Biochemist: The target is a Rhizobium histidine kinase, possibly a single domain of it: MGMMKADIDIANISEERGKQLAALARLVTYAREVAEELGVDDARDKLDIALSTLVHELNVTMLSVRRL

The starting minibinder is: SEKKEKGERLFEQFKAELKRRIEAGESSEKTREYIKTTLESIKEEVKGDDEAEQLFINFVAQQAQEYPSYAREFAKILLQ

Structural biologist: All structures and binding effects here are computed predictions, not laboratory measurements.

Biochemist: Binder E40 has no stable target contact, and loop residue S69 grazes target R32 and D48. Is E40K/S69P likely to reinforce the interaction?

Structural biologist: Yes, likely reinforced, and this becomes the template for further mutations. K40 stays unengaged, P69 grazes target D48, and binder Q65 loses a hydrogen bond. The contacts don't explain the gain, though proline may stiffen the loop.

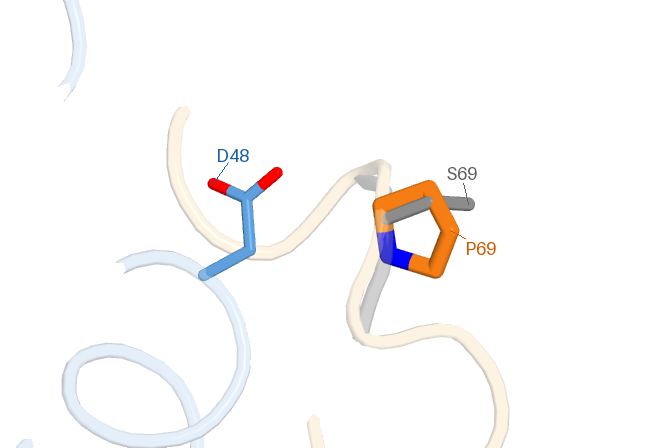
S69P beside target D48, with the old side chain gray, the new one orange and target residues blue. The close-ups each come from a single predicted structure, whose polar contacts are dashed; the description keeps to bonds found in a majority of the models.

Biochemist: In binder helix 4, A75 rests against target L51, and L79 against A22 and R26. Is A75G/L79V predicted to bind more strongly?

Structural biologist: No, it appears to bind far more weakly, with no reliable placement on the target. Both mutations remove hydrophobic surface, and glycine may also loosen the helix.

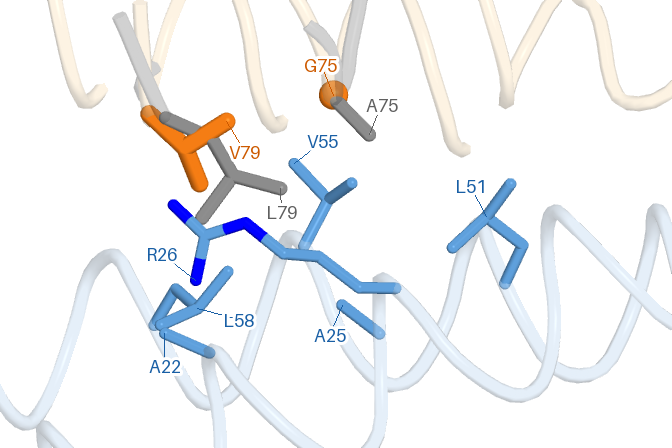
A75G/L79V overlaid on the earlier pose, near target A22, R26 and L51.

Biochemist: Binder loop residue P68 meets target I49, while A71 in helix 4 meets L51 and S52. Does P68T/A71D give better predicted affinity than the template?

Structural biologist: No, much poorer, and no convincing bound arrangement emerges. Aspartate may be unwelcome between the target's oily L51 and acidic D48, but threonine could contribute too.

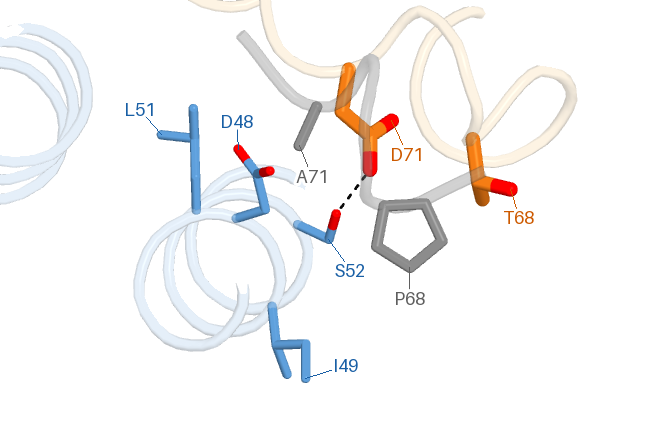
P68T/A71D with target D48, I49, L51 and S52.

Biochemist: N58 in binder helix 3 hydrogen-bonds to target N59, and L79 has a backbone hydrogen bond with target R26. Would N58S/L79F be expected to mature affinity?

Structural biologist: Yes, predicted affinity matures, and both mutations join the template. S58 keeps its hydrogen bond. F79 gives up R26 but nestles among target L21, A22, A25, L54, V55 and L58. Filling that hydrophobic pocket plausibly helps, although this round doesn't separate the mutations.

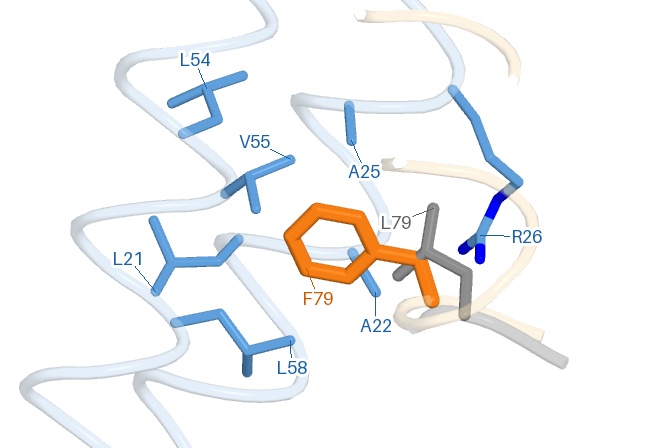
L79F among target L21, A22, A25, L54, V55 and L58.

Biochemist: Binder P68 now only skims target D48 and I49, and K76 in helix 4 has no lasting partner. Weaker or stronger in the predictions: P68I/K76R?

Structural biologist: Stronger, so both carry forward. I68 settles against target D48 and I49, while R76 brushes T29 and E33. Closer packing by the branched isoleucine may help, as may arginine's reach toward the acidic E33.

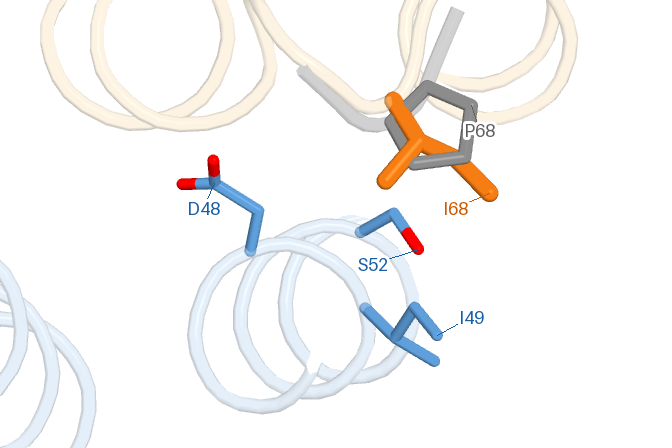
P68I with target D48, I49 and S52.

Biochemist: In binder helix 4, R72 lies across target T29, R32 and E33, forming a salt bridge with E33, which R76 also brushes. What does R72Y/R76Y do to predicted affinity?

Structural biologist: It reduces it sharply. Y72 keeps those neighbours and adds target L51, but a hydrogen bond replaces the salt bridge, and Y76 remains marginal. Losing positive charge near E33 probably outweighs the added packing.

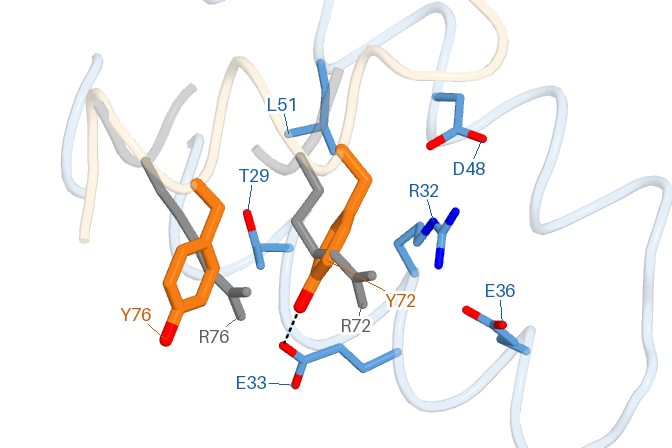
R72Y/R76Y with target T29, R32, E33 and L51.

Biochemist: E51 in binder helix 3 has no consistent target contact, unlike the salt-bridging R72. Is E51Y/R72Y likely to reinforce the interaction?

Structural biologist: No, likely severely undermined. Y51 finds no partner, and Y72 again hydrogen-bonds to target E33. Keeping binder R76 apparently doesn't compensate for the missing bridge.

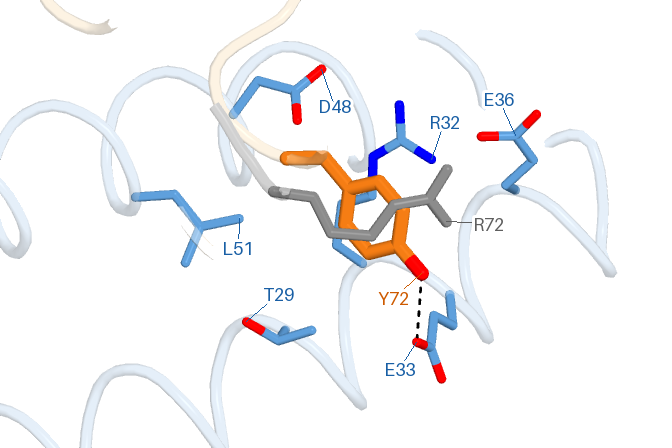
R72Y with target T29, R32, E33 and L51.

Biochemist: The binder's R32, in helix 2, sits near the target's own R32, and Q65 in helix 3 hydrogen-bonds to the backbone of target S52. Is R32E/Q65L predicted to bind more strongly?

Structural biologist: No, it appears much weaker. E32 gains no stable contact, and L65 merely leans on S52. Losing the hydrogen bond may cost more than relieving the charge repulsion returns.

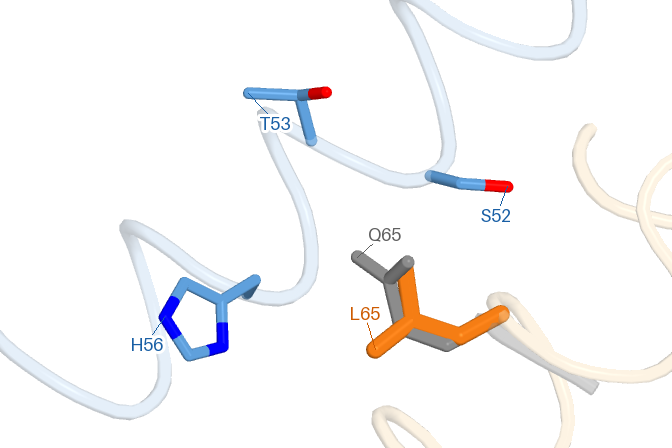
Q65L with target S52, T53 and H56.

Biochemist: Does R32H/E51R, replacing that same binder arginine and the unengaged glutamate, improve on the template's modelled affinity?

Structural biologist: No, it is poorer. Neither new residue holds a target contact, while binder R72 leaves target T29 and gains a salt bridge to E36. These contacts offer no clear explanation.

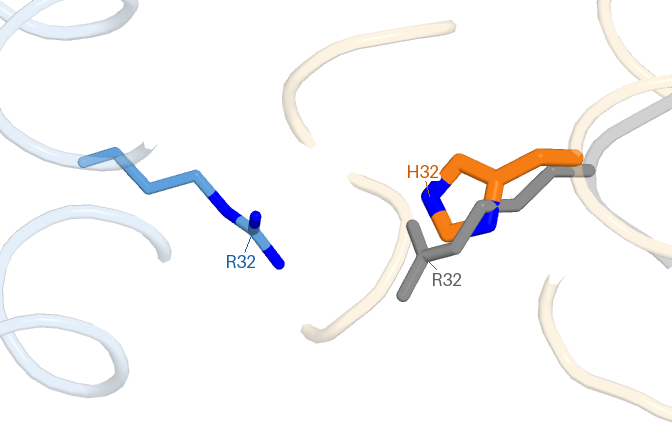
Binder R32H with target R32.

Biochemist: A61 in binder helix 3 sits against target V55 and N59, while A75 now lightly touches L51 and V55. Would A61S/A75M count as affinity-maturing?

Structural biologist: No, predicted affinity erodes badly, and the binder's placement becomes uncertain. Methionine may crowd the helices apart, or serine's hydroxyl may be awkward to bury.

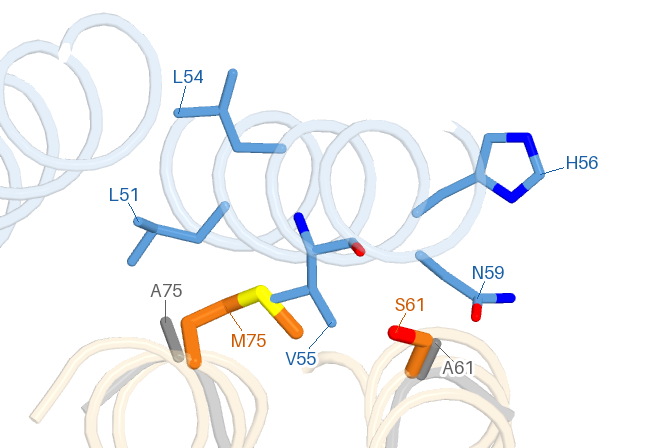
A61S/A75M overlaid on the earlier pose, near target L51, V55 and N59.

Biochemist: Binder A64 in helix 3 contacts target S52, and L78 in helix 4 contacts target L58. Weaker or stronger with A64S/L78Y?

Structural biologist: Weaker, the predictions say. S64 gains a backbone hydrogen bond with target S52 and meets V55, while Y78 stays on L58. However, binder Q54 loses target N59 and M62, and A61 loses V55, suggesting that helix 3 sits less well.

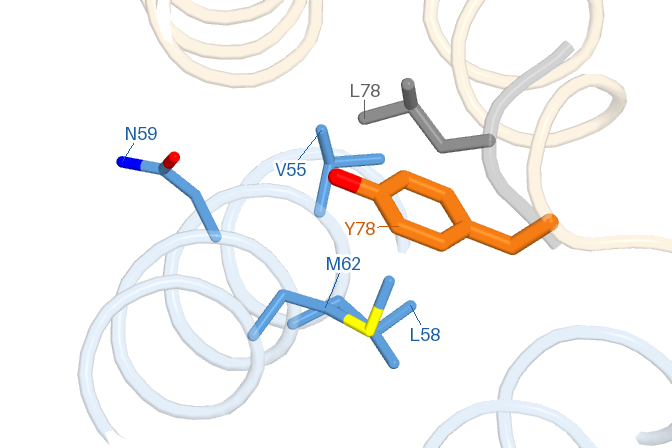
L78Y with target V55, L58, N59 and M62.

Biochemist: Binder P69 skims target R32 and D48, and F79 fills the hydrophobic pocket. A basic question, but what does reverting both, P69S/F79L, do to affinity?

Structural biologist: It greatly reduces predicted affinity. S69 skims the same residues, but L79 reaches only target A22, A25 and R26, losing L21, L54, V55 and L58. That supports a role for the ring, though loop stiffness may matter too.

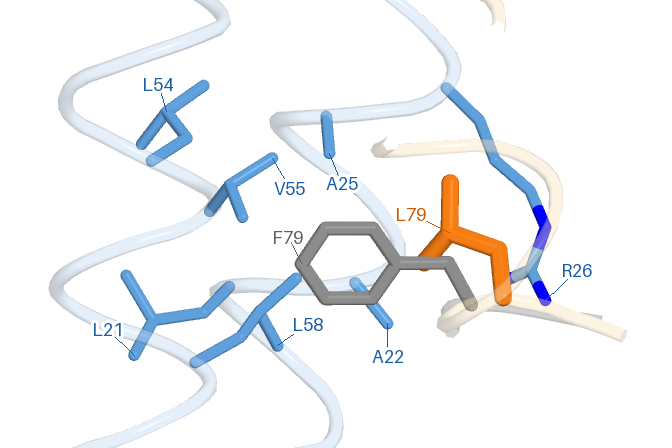
F79L with target L21, A22, A25, R26, L54, V55 and L58.

Biochemist: Binder A64 rests on target S52, and A75 grazes target L51 and V55. Is A64H/A75L likely to reinforce the interaction?

Structural biologist: No, it is predicted to be heavily undermined, with no dependable bound structure. Both mutations add bulk where the helices approach closely, so either could keep the binder from seating.

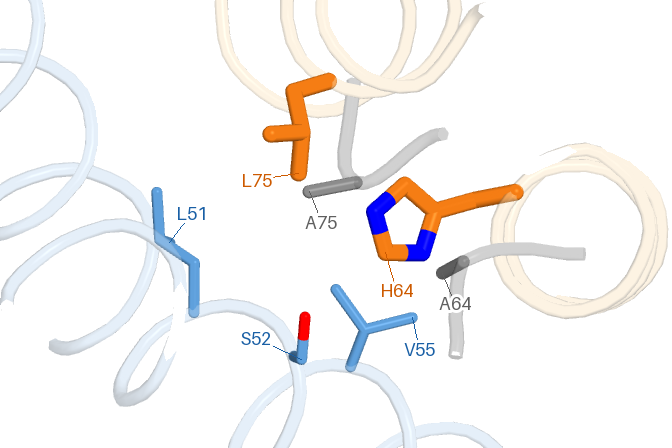
A64H/A75L with target L51, S52 and V55.

Biochemist: Binder Q65 hydrogen-bonds to target S52, and R72 pairs with target E33. Is the Q65E/R72W variant predicted to bind more strongly?

Structural biologist: No, it appears to bind much more weakly. E65 hydrogen-bonds to target H56 instead, and W72 retains only target R32. Both original polar links disappear, which probably accounts for the drop.

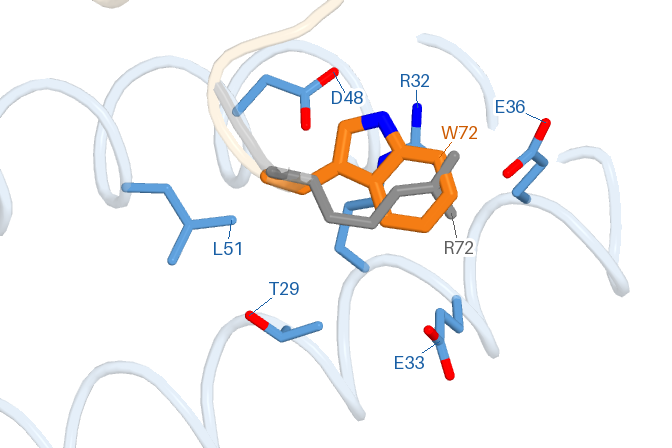
R72W with target T29, R32, E33 and E36.

Biochemist: Binder R76 brushes target T29 and E33, while F79 occupies the pocket. Does R76S/F79Y give better affinity than the template?

Structural biologist: No, far poorer computed affinity. S76 has no lasting contact. Y79 hydrogen-bonds to target T29 and makes a backbone hydrogen bond with R26, but loses L21, L54 and V55, and binder Q54 and S58 lose their bonds to target N59. The hydroxyl may draw the ring out of its oily pocket toward polar partners.

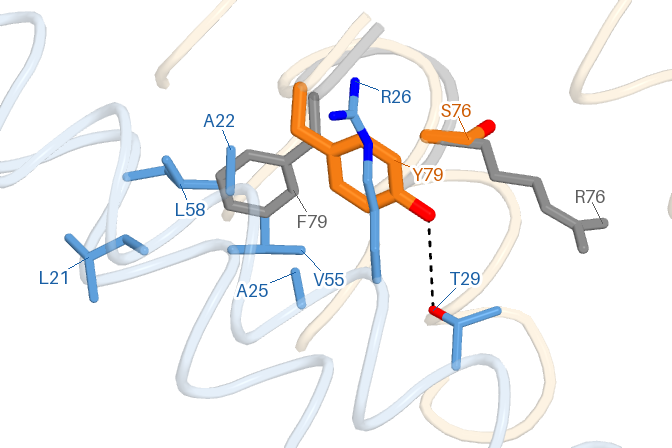
R76S/F79Y with target L21, A22, A25, R26, T29, V55 and L58.

Biochemist: Binder R32 and R72 both lie near the target's like-charged R32, and R72 also contacts T29 and E33. Would R32L/R72Q be considered affinity-maturing?

Structural biologist: No, it erodes predicted affinity. L32 is unengaged, and Q72 rests only on target R32. Neutral glutamine can't form the salt bridge with E33, which seems to matter more than the repulsion removed.

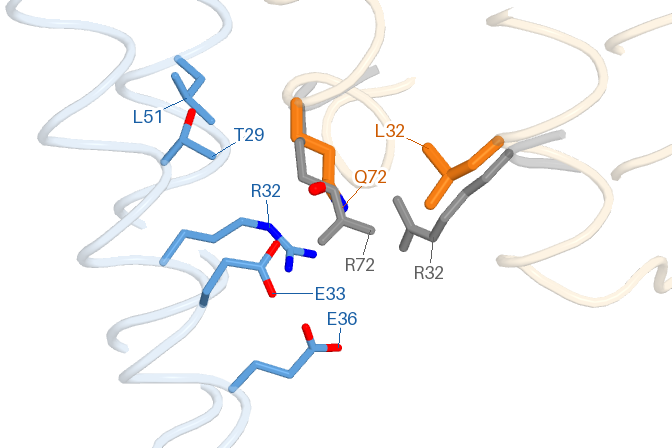
R32L/R72Q with target T29, R32, E33 and E36.

Biochemist: Binder R72 bridges to target E33, and L78 leans on target L58. Weaker or stronger: the binder with R72A/L78I?

Structural biologist: Weaker, as modelled. A72 only skims target T29, R32 and L51, while I78 keeps L58 and adds V55. The extra packing apparently doesn't repay the loss of arginine's reach and charge.

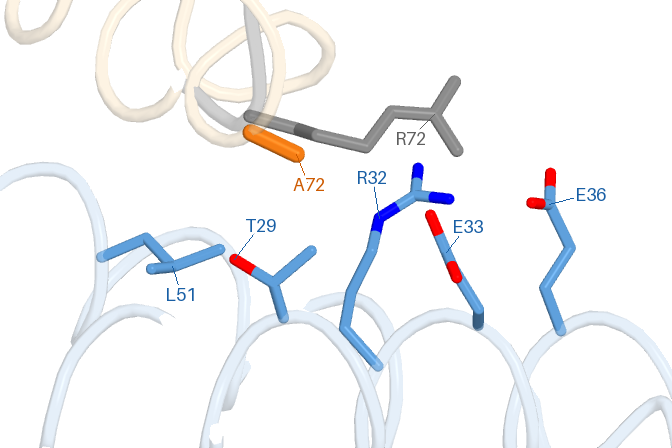
R72A with target T29, R32, E33 and L51.

Biochemist: Which design comes out best overall?

Structural biologist: The template from the fifth round, carrying E40K/N58S/P68I/S69P/K76R/L79F. It is predicted to bind far better than the starting design, with a confidently modelled interface.

Its sequence is: SEKKEKGERLFEQFKAELKRRIEAGESSEKTREYIKTTLKSIKEEVKGDDEAEQLFISFVAQQAQEYIPYAREFARILFQ

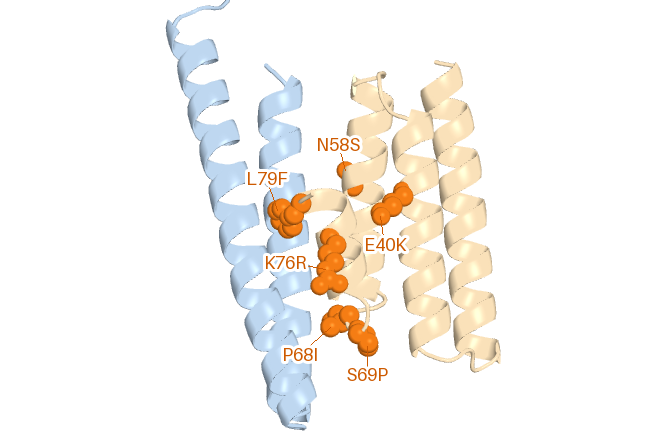
The whole final complex, with the target pale blue, the binder pale orange and side chains that differ from the start as orange spheres.

Biochemist: So what does this target want from a binder?

Structural biologist: The predictions favor an interface carried by binder helices 3 and 4 and the loop between them. On helix 4, they favor phenylalanine at 79 to fill the pocket of target L21, A22, A25, L54, V55 and L58, leucine beside it at 78, and arginine at 72 to pair with target E33. In the loop, they favor isoleucine at 68 against target D48 and I49, followed by proline. Helix 3 supplies neutral hydrogen-bonding side chains: Q54 and S58 for target N59, and Q65 for the backbone of target S52. Alanine suits binder positions 61, 64, 71 and 75, where space looks tight.

Since every round pairs two mutations, single-residue effects remain inferences. Still, the predictions argue against putting bulky or polar residues in place of those alanines, using glycine at 75, trading R72 for an uncharged residue, or giving position 79 a smaller side chain or a hydroxyl.